# Substitutions in an antibody Fv against a DUF861 protein

An arginine sits in a loop of the target, a DUF861 domain-containing protein from Pseudomonadota, where it meets both chains of an antibody Fv. All structures and binding outcomes described here are computed predictions, with no assay behind them.

Target sequence: MIAGAPEVQVRNFFTDPSQQFFAGRWSATRGKWRVRYTENELCVMTSGRVTIESVTGERSSFGPGEAFVVPAGFAGTWEVVEDCSKIYAVFEARP

Starting design: VH: EVKLLESGGGLVKPGGSLKLSCTASGIILSENDISWVRQIPEKRLEWVASIFIDGDTDYPDSVAGRFTISRDNVRNILYLQMSSLRSEDTALYYCARGINLDYWGQGTLVTVSS VL: DIVMTQAAFSNPVTLGTSASISCRSTKSAFPGNHVSDLYWYLQKPGQSPQLLIYQIPFRYSGVPNRFSSSGSGTDFTLRISRVEAEDVGVYYCAQDDNFRYTFGGGTKLEIK

Predicted starting complex, target first:
């Protein structure tokens, strides 16, 4: 944990039979942590604000109503700037 | 082909110091998160250090202030500098790749004994 | 702190049948968490640990599909269908708290 003590809640609504596609809701309190993605994730923010930064320094910030994709292979940080929530859809490719 | 080879283990007295090496080929250490994990004789596995792609490091309380992870990006070698060694640090020490610890070396044995 | 609990031995199984290994954690984990994930490793006799399942339920590349894992909350299971002699070893569950790992004590798979 880089900063804070974020509390995360996940309510997964759907997992496909192959266990590759997941969809649900996610929320977190303020904090900053490292992420490493093996999956593609569509995020649609429903409240709050997050900053996503890659290990090479590219930064993006997202607030309510904004959508973005974190692609497989992403390495960086998530920062919850304001307590937030999102709808997510995840796809984990198999070799 | 990925290869990770640990070395530098041996017998050391309590309070002593030892520097472990992990030589890597088939991966670039500066482009990967890398960890040291030790196996206490018989069964238990314990994470003891990580160095991240950005160069930041992390340690459990059990070794914080006594162990230092570092890497030489030119030679592609990972290090674990251990100091103030205690008998409970006796273990087989592995280096392991990535956040999923998806490749492990063979380990190098550290024995801390009077 | 996370505590991972697993029995030291599995119920003995006959070759070609199914085995289950259980793990309990003091910290909940779910798909999409990205803060804390769960893992299964196998250590065969005389070998280093090898990754089987990462970020439950995902199978690592090259791991046979007879290995699978499920669970949510605090209880997790590794299942091995059609157990083979090569599956003998100690199975470790692990959980990270943003890359600070805690391992279970290991469960030795026993063949009848």
């Amino acid at each position: 944990m880089i900063a804070g003590a974020p509390e995360v809640q996940v309510r997964n609504f759907f997992t496909d039979p192959s266990q590759q596609f997941f969809a649900g809701r996610w929320s977190a309190t303020r904090g900053k942590w490292r992420v490493r993605y093996t999956e593609n994730e569509l995020c649609v923010m429903t409240s709050g604000r997050v900053t996503i930064e890659s290990v090479t320094g590219e930064r993006s910030s997202f607030g309510p109503g904004e959508a973005f994709v974190v692609p497989a292979g992403f390495a960086g940080t998530w920062e919850v700037v304001e307590d937030c929530s999102k709808i997510y859809a995840v796809f984990e490719a198999r070799p | 082909e990925v290869k990770l080879l640990e070395s530098g283990g041996g017998l050391v007295k309590p309070g002593g110091s030892l520097k472990l090496s992990c030589t890597a080929s088939g991966i670039i250490l500066s482009e990967n998160d890398i960890s040291w994990v030790r196996q206490i004789p018989e069964k238990r596995l314990e994470w003891v250090a990580s160095i991240f792609i950005d160069g930041d490091t992390d340690y459990p309380d059990s070794v914080a202030g006594r162990f230092t992870i570092s890497r030489d990006n030119v030679r592609n070698i990972l290090y674990l500098q251990m100091s103030s060694l205690r008998s409970e640090d006796t273990a087989l020490y592995y280096c392991a790749r990535g956040i999923n610890l998806d490749y492990w070396g063979q380990g190098t044995l550290v024995t801390v004994s009077s | 702190d996370i505590v991972m609990t697993q029995a030291a031995f599995s119920n003995p199984v006959t070759l070609g049948t199914s085995a289950s290994i259980s793990c309990r954690s003091t910290k909940s984990a779910f798909p999409g968490n990205h803060v804390s994930d769960l893992y299964w490793y196998l250590q065969k006799p005389g070998q280093s640990p090898q990754l089987l399942i990462y970020q439950i339920p995902f199978r690592y590349s090259g791991v046979p599909n007879r290995f699978s894992s499920s669970g949510s909350g605090t209880d997790f299971t590794l299942r091995i269908s059609r157990v083979e002699a090569e599956d003998v070893g100690v199975y470790y569950c692990a959980q990270d708290d943003n890359f600070r790992y805690t391992f279970g004590g290991g469960t030795k798979l026993e063949i009848k």

Numbering runs sequentially along each chain. Each step alters the template, meaning the best design so far.

## Step 1: light-chain Phe99Leu

Q: Light-chain Phe99, in CDR-L3, lies against target Arg34, Val35 and Arg36. True or false: Phe99Leu weakens predicted binding.

A: True, it becomes weaker, so the template stands. Leucine reaches only Arg34, suggesting that the broad ring covers this stretch better.

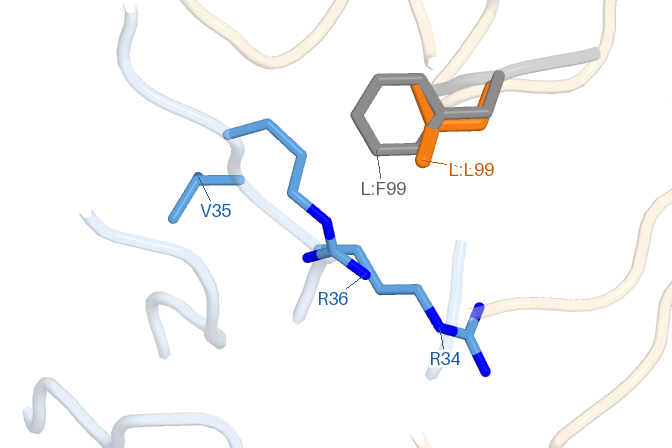
Light-chain Phe99Leu, with the old side chain gray, the new one orange, and target Arg34, Val35 and Arg36 blue. In every panel, a dashed line is a polar contact in that particular model; the text counts only contacts that most of the models share.

## Step 2: heavy-chain Leu29Val

Q: Heavy-chain Leu29, in CDR-H1, makes no lasting target contact. Is the Leu29Val variant predicted to bind worse than the template?

A: No, it is about equivalent, and is not kept. Valine also stays clear of the target, which probably explains the indifference.

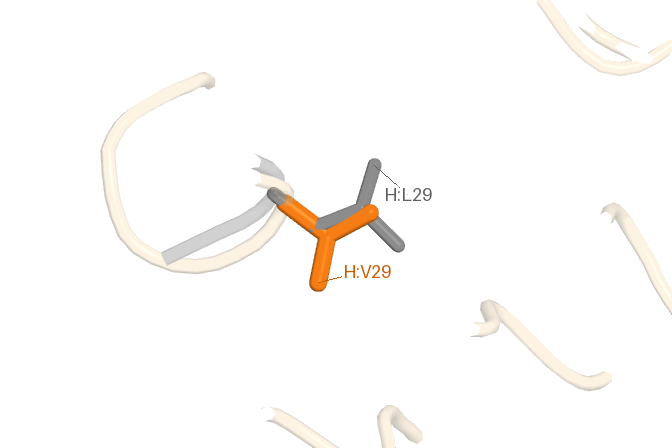
Heavy-chain Leu29Val, with no target residue near enough to draw.

## Step 3: light-chain Tyr54Asn

Q: Light-chain Tyr54, a framework residue, rests on target Thr38 and Glu92 and hydrogen-bonds to the latter. Is predicted binding impaired by Tyr54Asn?

A: Yes, severely, and tyrosine stays. The variant cannot be placed reliably on the target, so its contacts are unknown. Asparagine may be too short to replace the ring and its hydroxyl.

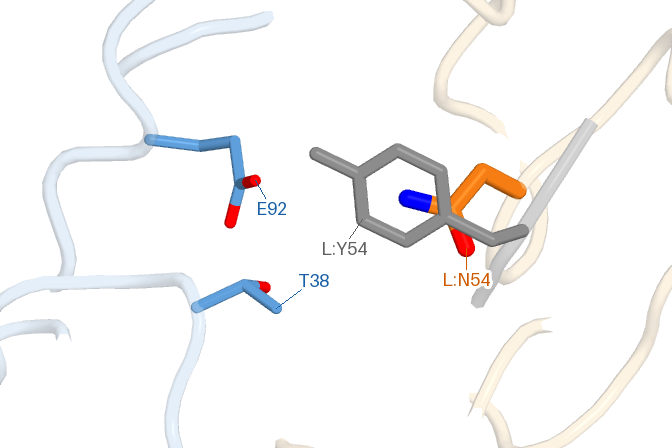
Light-chain Tyr54Asn with target Thr38 and Glu92.

## Step 4: light-chain Asp97Trp

Q: Light-chain Asp97, in CDR-L3, only grazes target Met1. True or false: Asp97Trp makes the Fv a weaker predicted binder.

A: True, much weaker, and it is discarded. Tryptophan brushes target Pro6, while neighboring light-chain Asn98 loses its contact with target Trp33 and its hydrogen bond to the target's Arg34 backbone. The bulky ring may displace the loop.

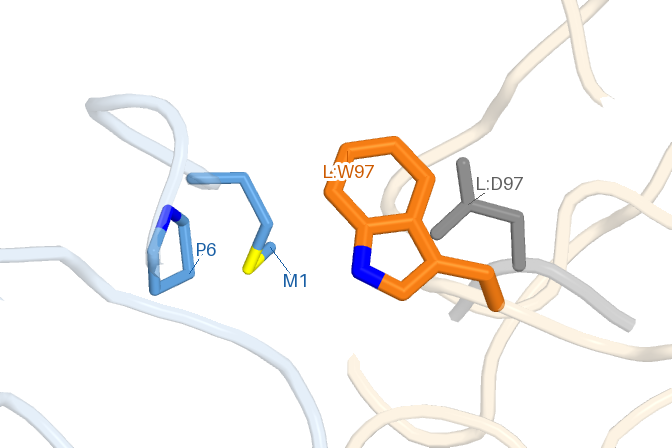
Light-chain Asp97Trp with target Met1 and Pro6.

## Step 5: heavy-chain Ile53Tyr

Q: Heavy-chain Ile53, in CDR-H2, sits against target Val55. Is the Ile53Tyr variant expected to bind worse than the template?

A: Yes, far worse, so isoleucine remains. Tyrosine still meets Val55 and adds target Arg36, so the contacts alone do not explain the loss.

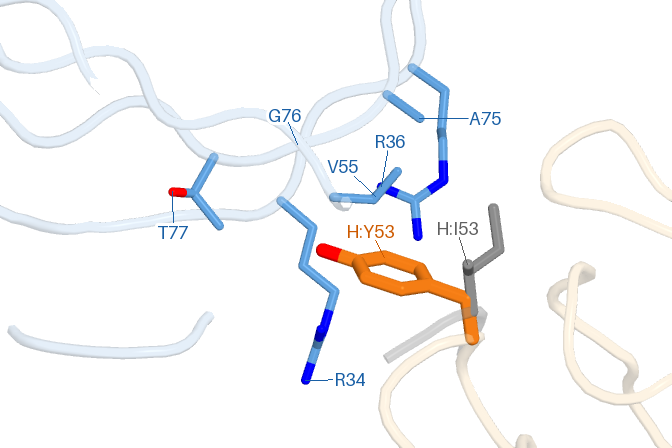
Heavy-chain Ile53Tyr with target residues including Arg34, Arg36, Val55 and Ala75.

## Step 6: light-chain Gly32Phe

Q: Light-chain Gly32, in CDR-L1, has no consistent partner on the target. Is modelled binding impaired by Gly32Phe?

A: Not at all; it is enhanced, and this becomes the template. The ring settles against target Phe22, Glu39 and Val90, probably filling a largely hydrophobic space that glycine leaves empty.

Nearby contacts change too. Light-chain Asn33 gains a backbone hydrogen bond to target Trp26. Light-chain His34 gives up its bond to target Glu39 but gains one to Tyr37 and a backbone bond to Trp33. Light-chain Asn98 loses its packing against target Trp33.

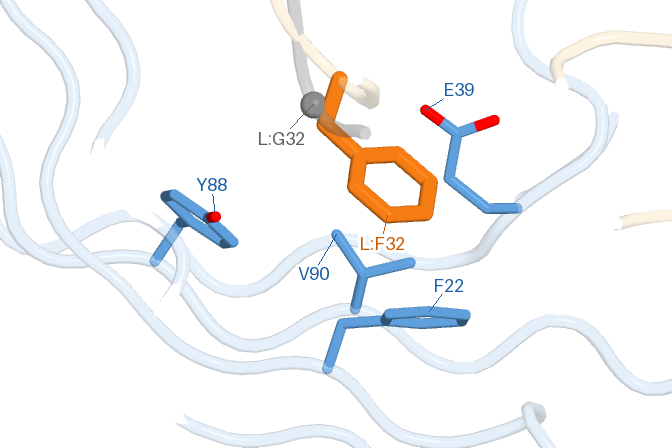
Light-chain Gly32Phe with target Phe22, Glu39, Tyr88 and Val90.

## Step 7: light-chain Asn33Tyr

Q: Light-chain Asn33, in CDR-L1, now has that backbone bond to target Trp26. True or false: Asn33Tyr lowers predicted affinity.

A: False; it barely shifts, and the template is unchanged. Tyrosine lies on target Val8 and Val10 and hydrogen-bonds to the Val8 backbone, while heavy-chain Asp54 gains a salt bridge to target Arg34. However, light-chain His34 loses hydrogen bonds to target Trp33, Tyr37 and Glu41. Gains and losses plausibly cancel.

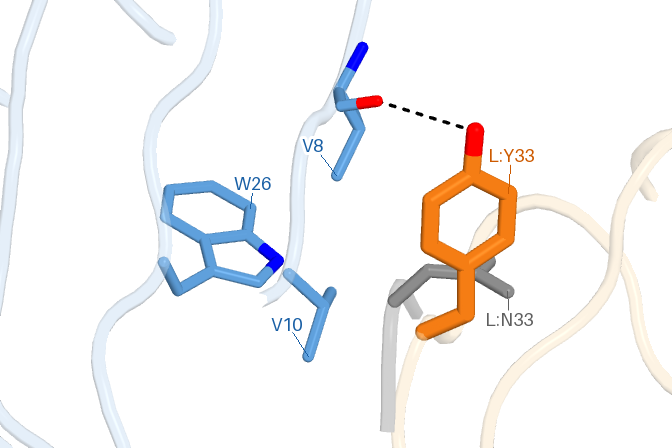
Light-chain Asn33Tyr with target Val8, Val10 and Trp26.

## Step 8: light-chain Tyr54Asn

Q: In the current template, light-chain Tyr54 touches target Thr38 and hydrogen-bonds to Glu92. Is the Tyr54Asn variant a worse predicted binder in this setting?

A: Yes, it is worse, and is again dropped. Asparagine only skims Thr38 and lacks the Glu92 bond. A new salt bridge between heavy-chain Asp54 and target Arg34 apparently cannot compensate.

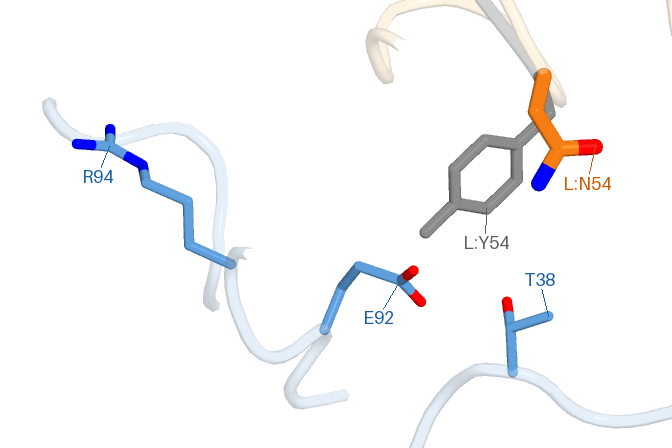
Light-chain Tyr54Asn with target Thr38, Glu92 and Arg94.

## Step 9: heavy-chain Asp33Ala

Q: Heavy-chain Asp33, in CDR-H1, forms a salt bridge with target Arg36. Is computed binding impaired by Asp33Ala?

A: Yes, greatly, so aspartate stays. Alanine makes no stable contact, although light-chain Asn98 regains target Trp33. The likely cost is depriving the arginine of its negative partner.

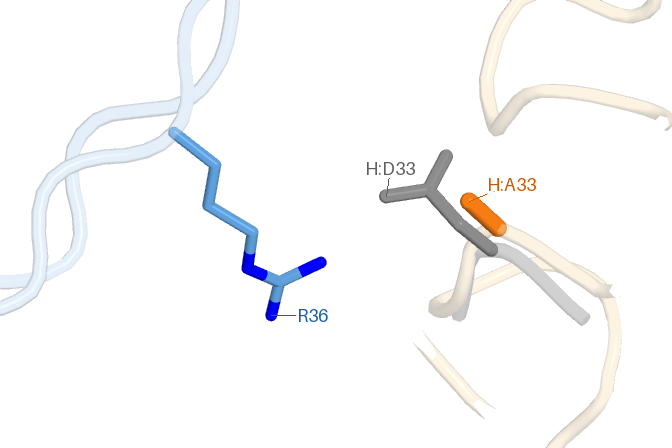
Heavy-chain Asp33Ala with target Arg36.

## Step 10: heavy-chain Asp56Ser

Q: Heavy-chain Asp56, in CDR-H2, leans on target Arg34 and forms a salt bridge with it. True or false: Asp56Ser weakens predicted binding.

A: False; it hardly moves, and the template stands. Serine hydrogen-bonds to Arg34, and light-chain Asn98 regains target Trp33. A neutral polar partner seems sufficient here, so salt bridges need not be equally valuable.

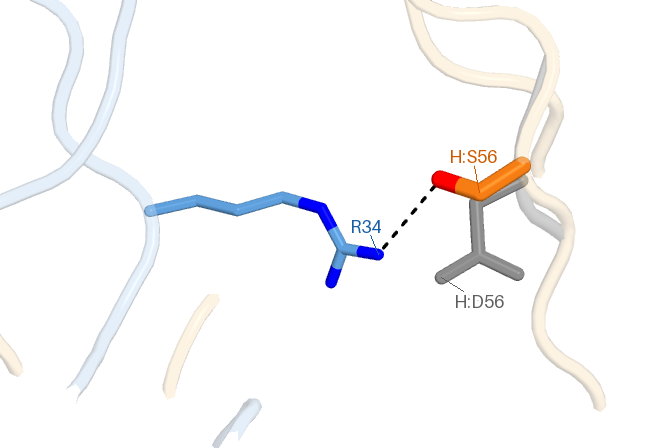
Heavy-chain Asp56Ser with target Arg34.

## Step 11: heavy-chain Ile99Gln

Q: Heavy-chain Ile99, in CDR-H3, touches target Arg36. Is the Ile99Gln variant predicted to bind worse than the template?

A: No, it is roughly equivalent, and is not adopted. Glutamine keeps the contact and hydrogen-bonds to the Arg36 backbone. Heavy-chain Asp54 pairs with target Arg34, and light-chain Asn98 adds packing against target Trp33 and Arg34. The cost of taking a polar amide out of water may offset these gains.

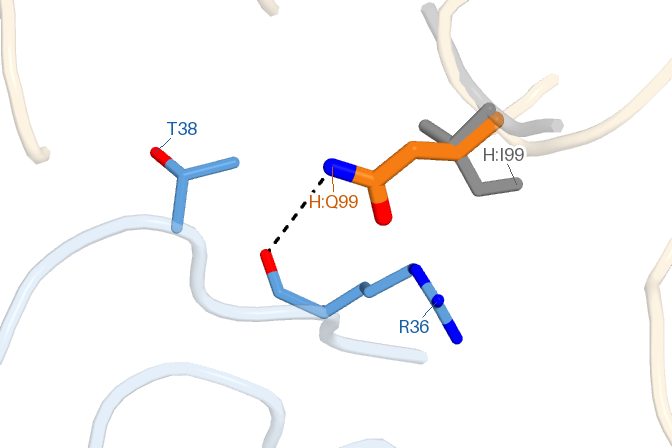
Heavy-chain Ile99Gln with target Arg36 and Thr38.

## Step 12: light-chain Phe30Asp

Q: Light-chain Phe30, in CDR-L1, covers target Val8, Gln9 and Val10. Is predicted binding impaired by Phe30Asp?

A: Not at all; it improves, and the substitution joins the template. Aspartate scarcely reaches Val10, but light-chain Asn98 now nestles against target Trp33 and Arg34. Removing the ring may let the light-chain loops seat better, though aspartate's own contacts do not explain the gain.

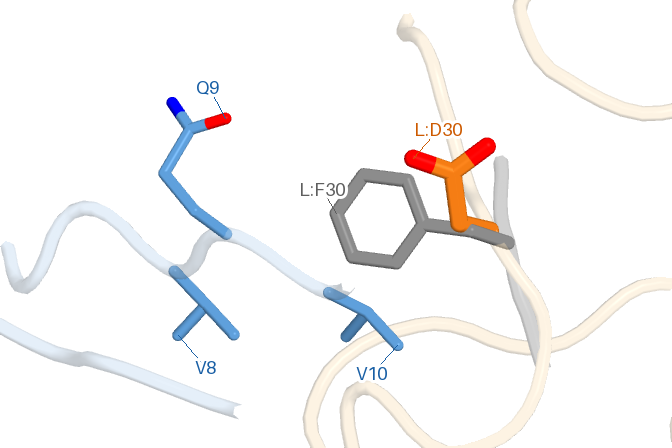
Light-chain Phe30Asp with target Val8, Gln9 and Val10.

## Step 13: light-chain Phe58Asn

Q: Light-chain Phe58, in CDR-L2, contacts target Phe22 and Glu92. True or false: Phe58Asn weakens modelled binding.

A: True, it becomes weaker, and phenylalanine is retained. Asparagine keeps Glu92 but loses Phe22. That aromatic contact probably outweighs the one light-chain Phe32 gains with target Asn12.

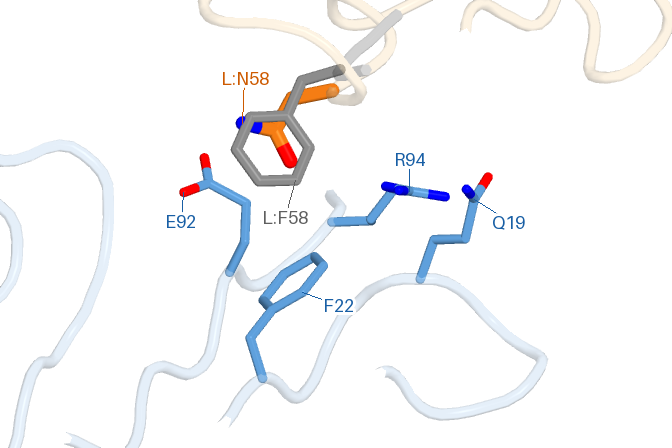
Light-chain Phe58Asn with target Gln19, Phe22, Glu92 and Arg94.

## Step 14: heavy-chain Asp33Gly

Q: Heavy-chain Asp33 still pairs with target Arg36. Is the Asp33Gly variant expected to bind worse than the template?

A: Yes, far worse, and it is rejected. Glycine only grazes Arg36, heavy-chain Ile53 leaves target Val55, and light-chain Asn98 loses its bond to the target's Met1 backbone. New contacts from light-chain Asn33 and Val35 to target Val8, and from light-chain Ser61 to target Pro95, bring no rescue. As with alanine, the missing charge is the likely cause.

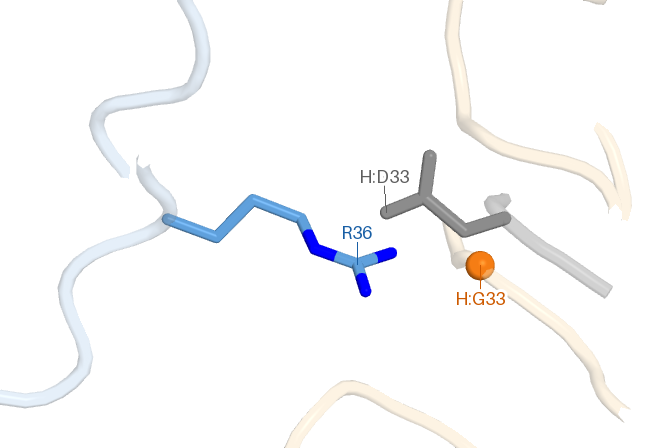
Heavy-chain Asp33Gly with target Arg36.

## Step 15: heavy-chain Ile99Ala

Q: Heavy-chain Ile99 still lies against target Arg36. Is computed binding impaired by Ile99Ala?

A: No, it is enhanced, and alanine is carried forward. It also touches Arg36, so the contacts offer no clear explanation. Since glutamine merely matches isoleucine, a smaller side chain may give the arginine useful room.

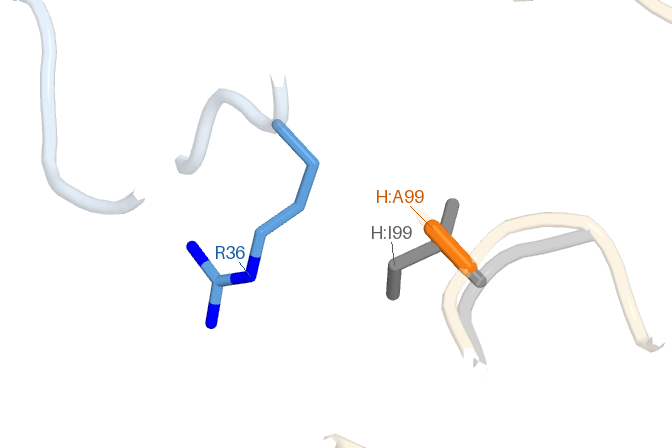
Heavy-chain Ile99Ala with target Arg36.

## What the target wants from a binder

The best design combines light-chain Phe30Asp/Gly32Phe with heavy-chain Ile99Ala. It is predicted to bind far better than the start, with a confidently modelled interface.

Final design: VH: EVKLLESGGGLVKPGGSLKLSCTASGIILSENDISWVRQIPEKRLEWVASIFIDGDTDYPDSVAGRFTISRDNVRNILYLQMSSLRSEDTALYYCARGANLDYWGQGTLVTVSS VL: DIVMTQAAFSNPVTLGTSASISCRSTKSADPFNHVSDLYWYLQKPGQSPQLLIYQIPFRYSGVPNRFSSSGSGTDFTLRISRVEAEDVGVYYCAQDDNFRYTFGGGTKLEIK

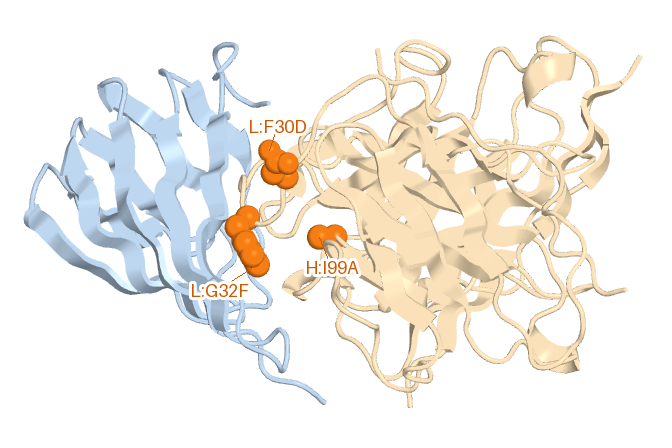
The whole final complex, with the target pale blue, the binder pale orange, and side chains that differ from the start as orange spheres.

Around target Arg36, the predictions favor a negative charge from heavy-chain Asp33, a small side chain at heavy-chain 99, and the ring of light-chain Phe99. Facing target Arg34, heavy-chain 56 accepts aspartate or serine.

They also favor aromatic rings elsewhere: light-chain Phe32 and Phe58 against target Phe22, and light-chain Tyr54 against target Thr38, with a hydrogen bond to Glu92. At light-chain 30, however, aspartate is preferred to phenylalanine.

The predictions argue against removing the heavy-chain Asp33 charge, shrinking those favored rings, or introducing tyrosine at heavy-chain 53 or tryptophan at light-chain 97. Added contacts alone are a poor guide to predicted binding on this surface.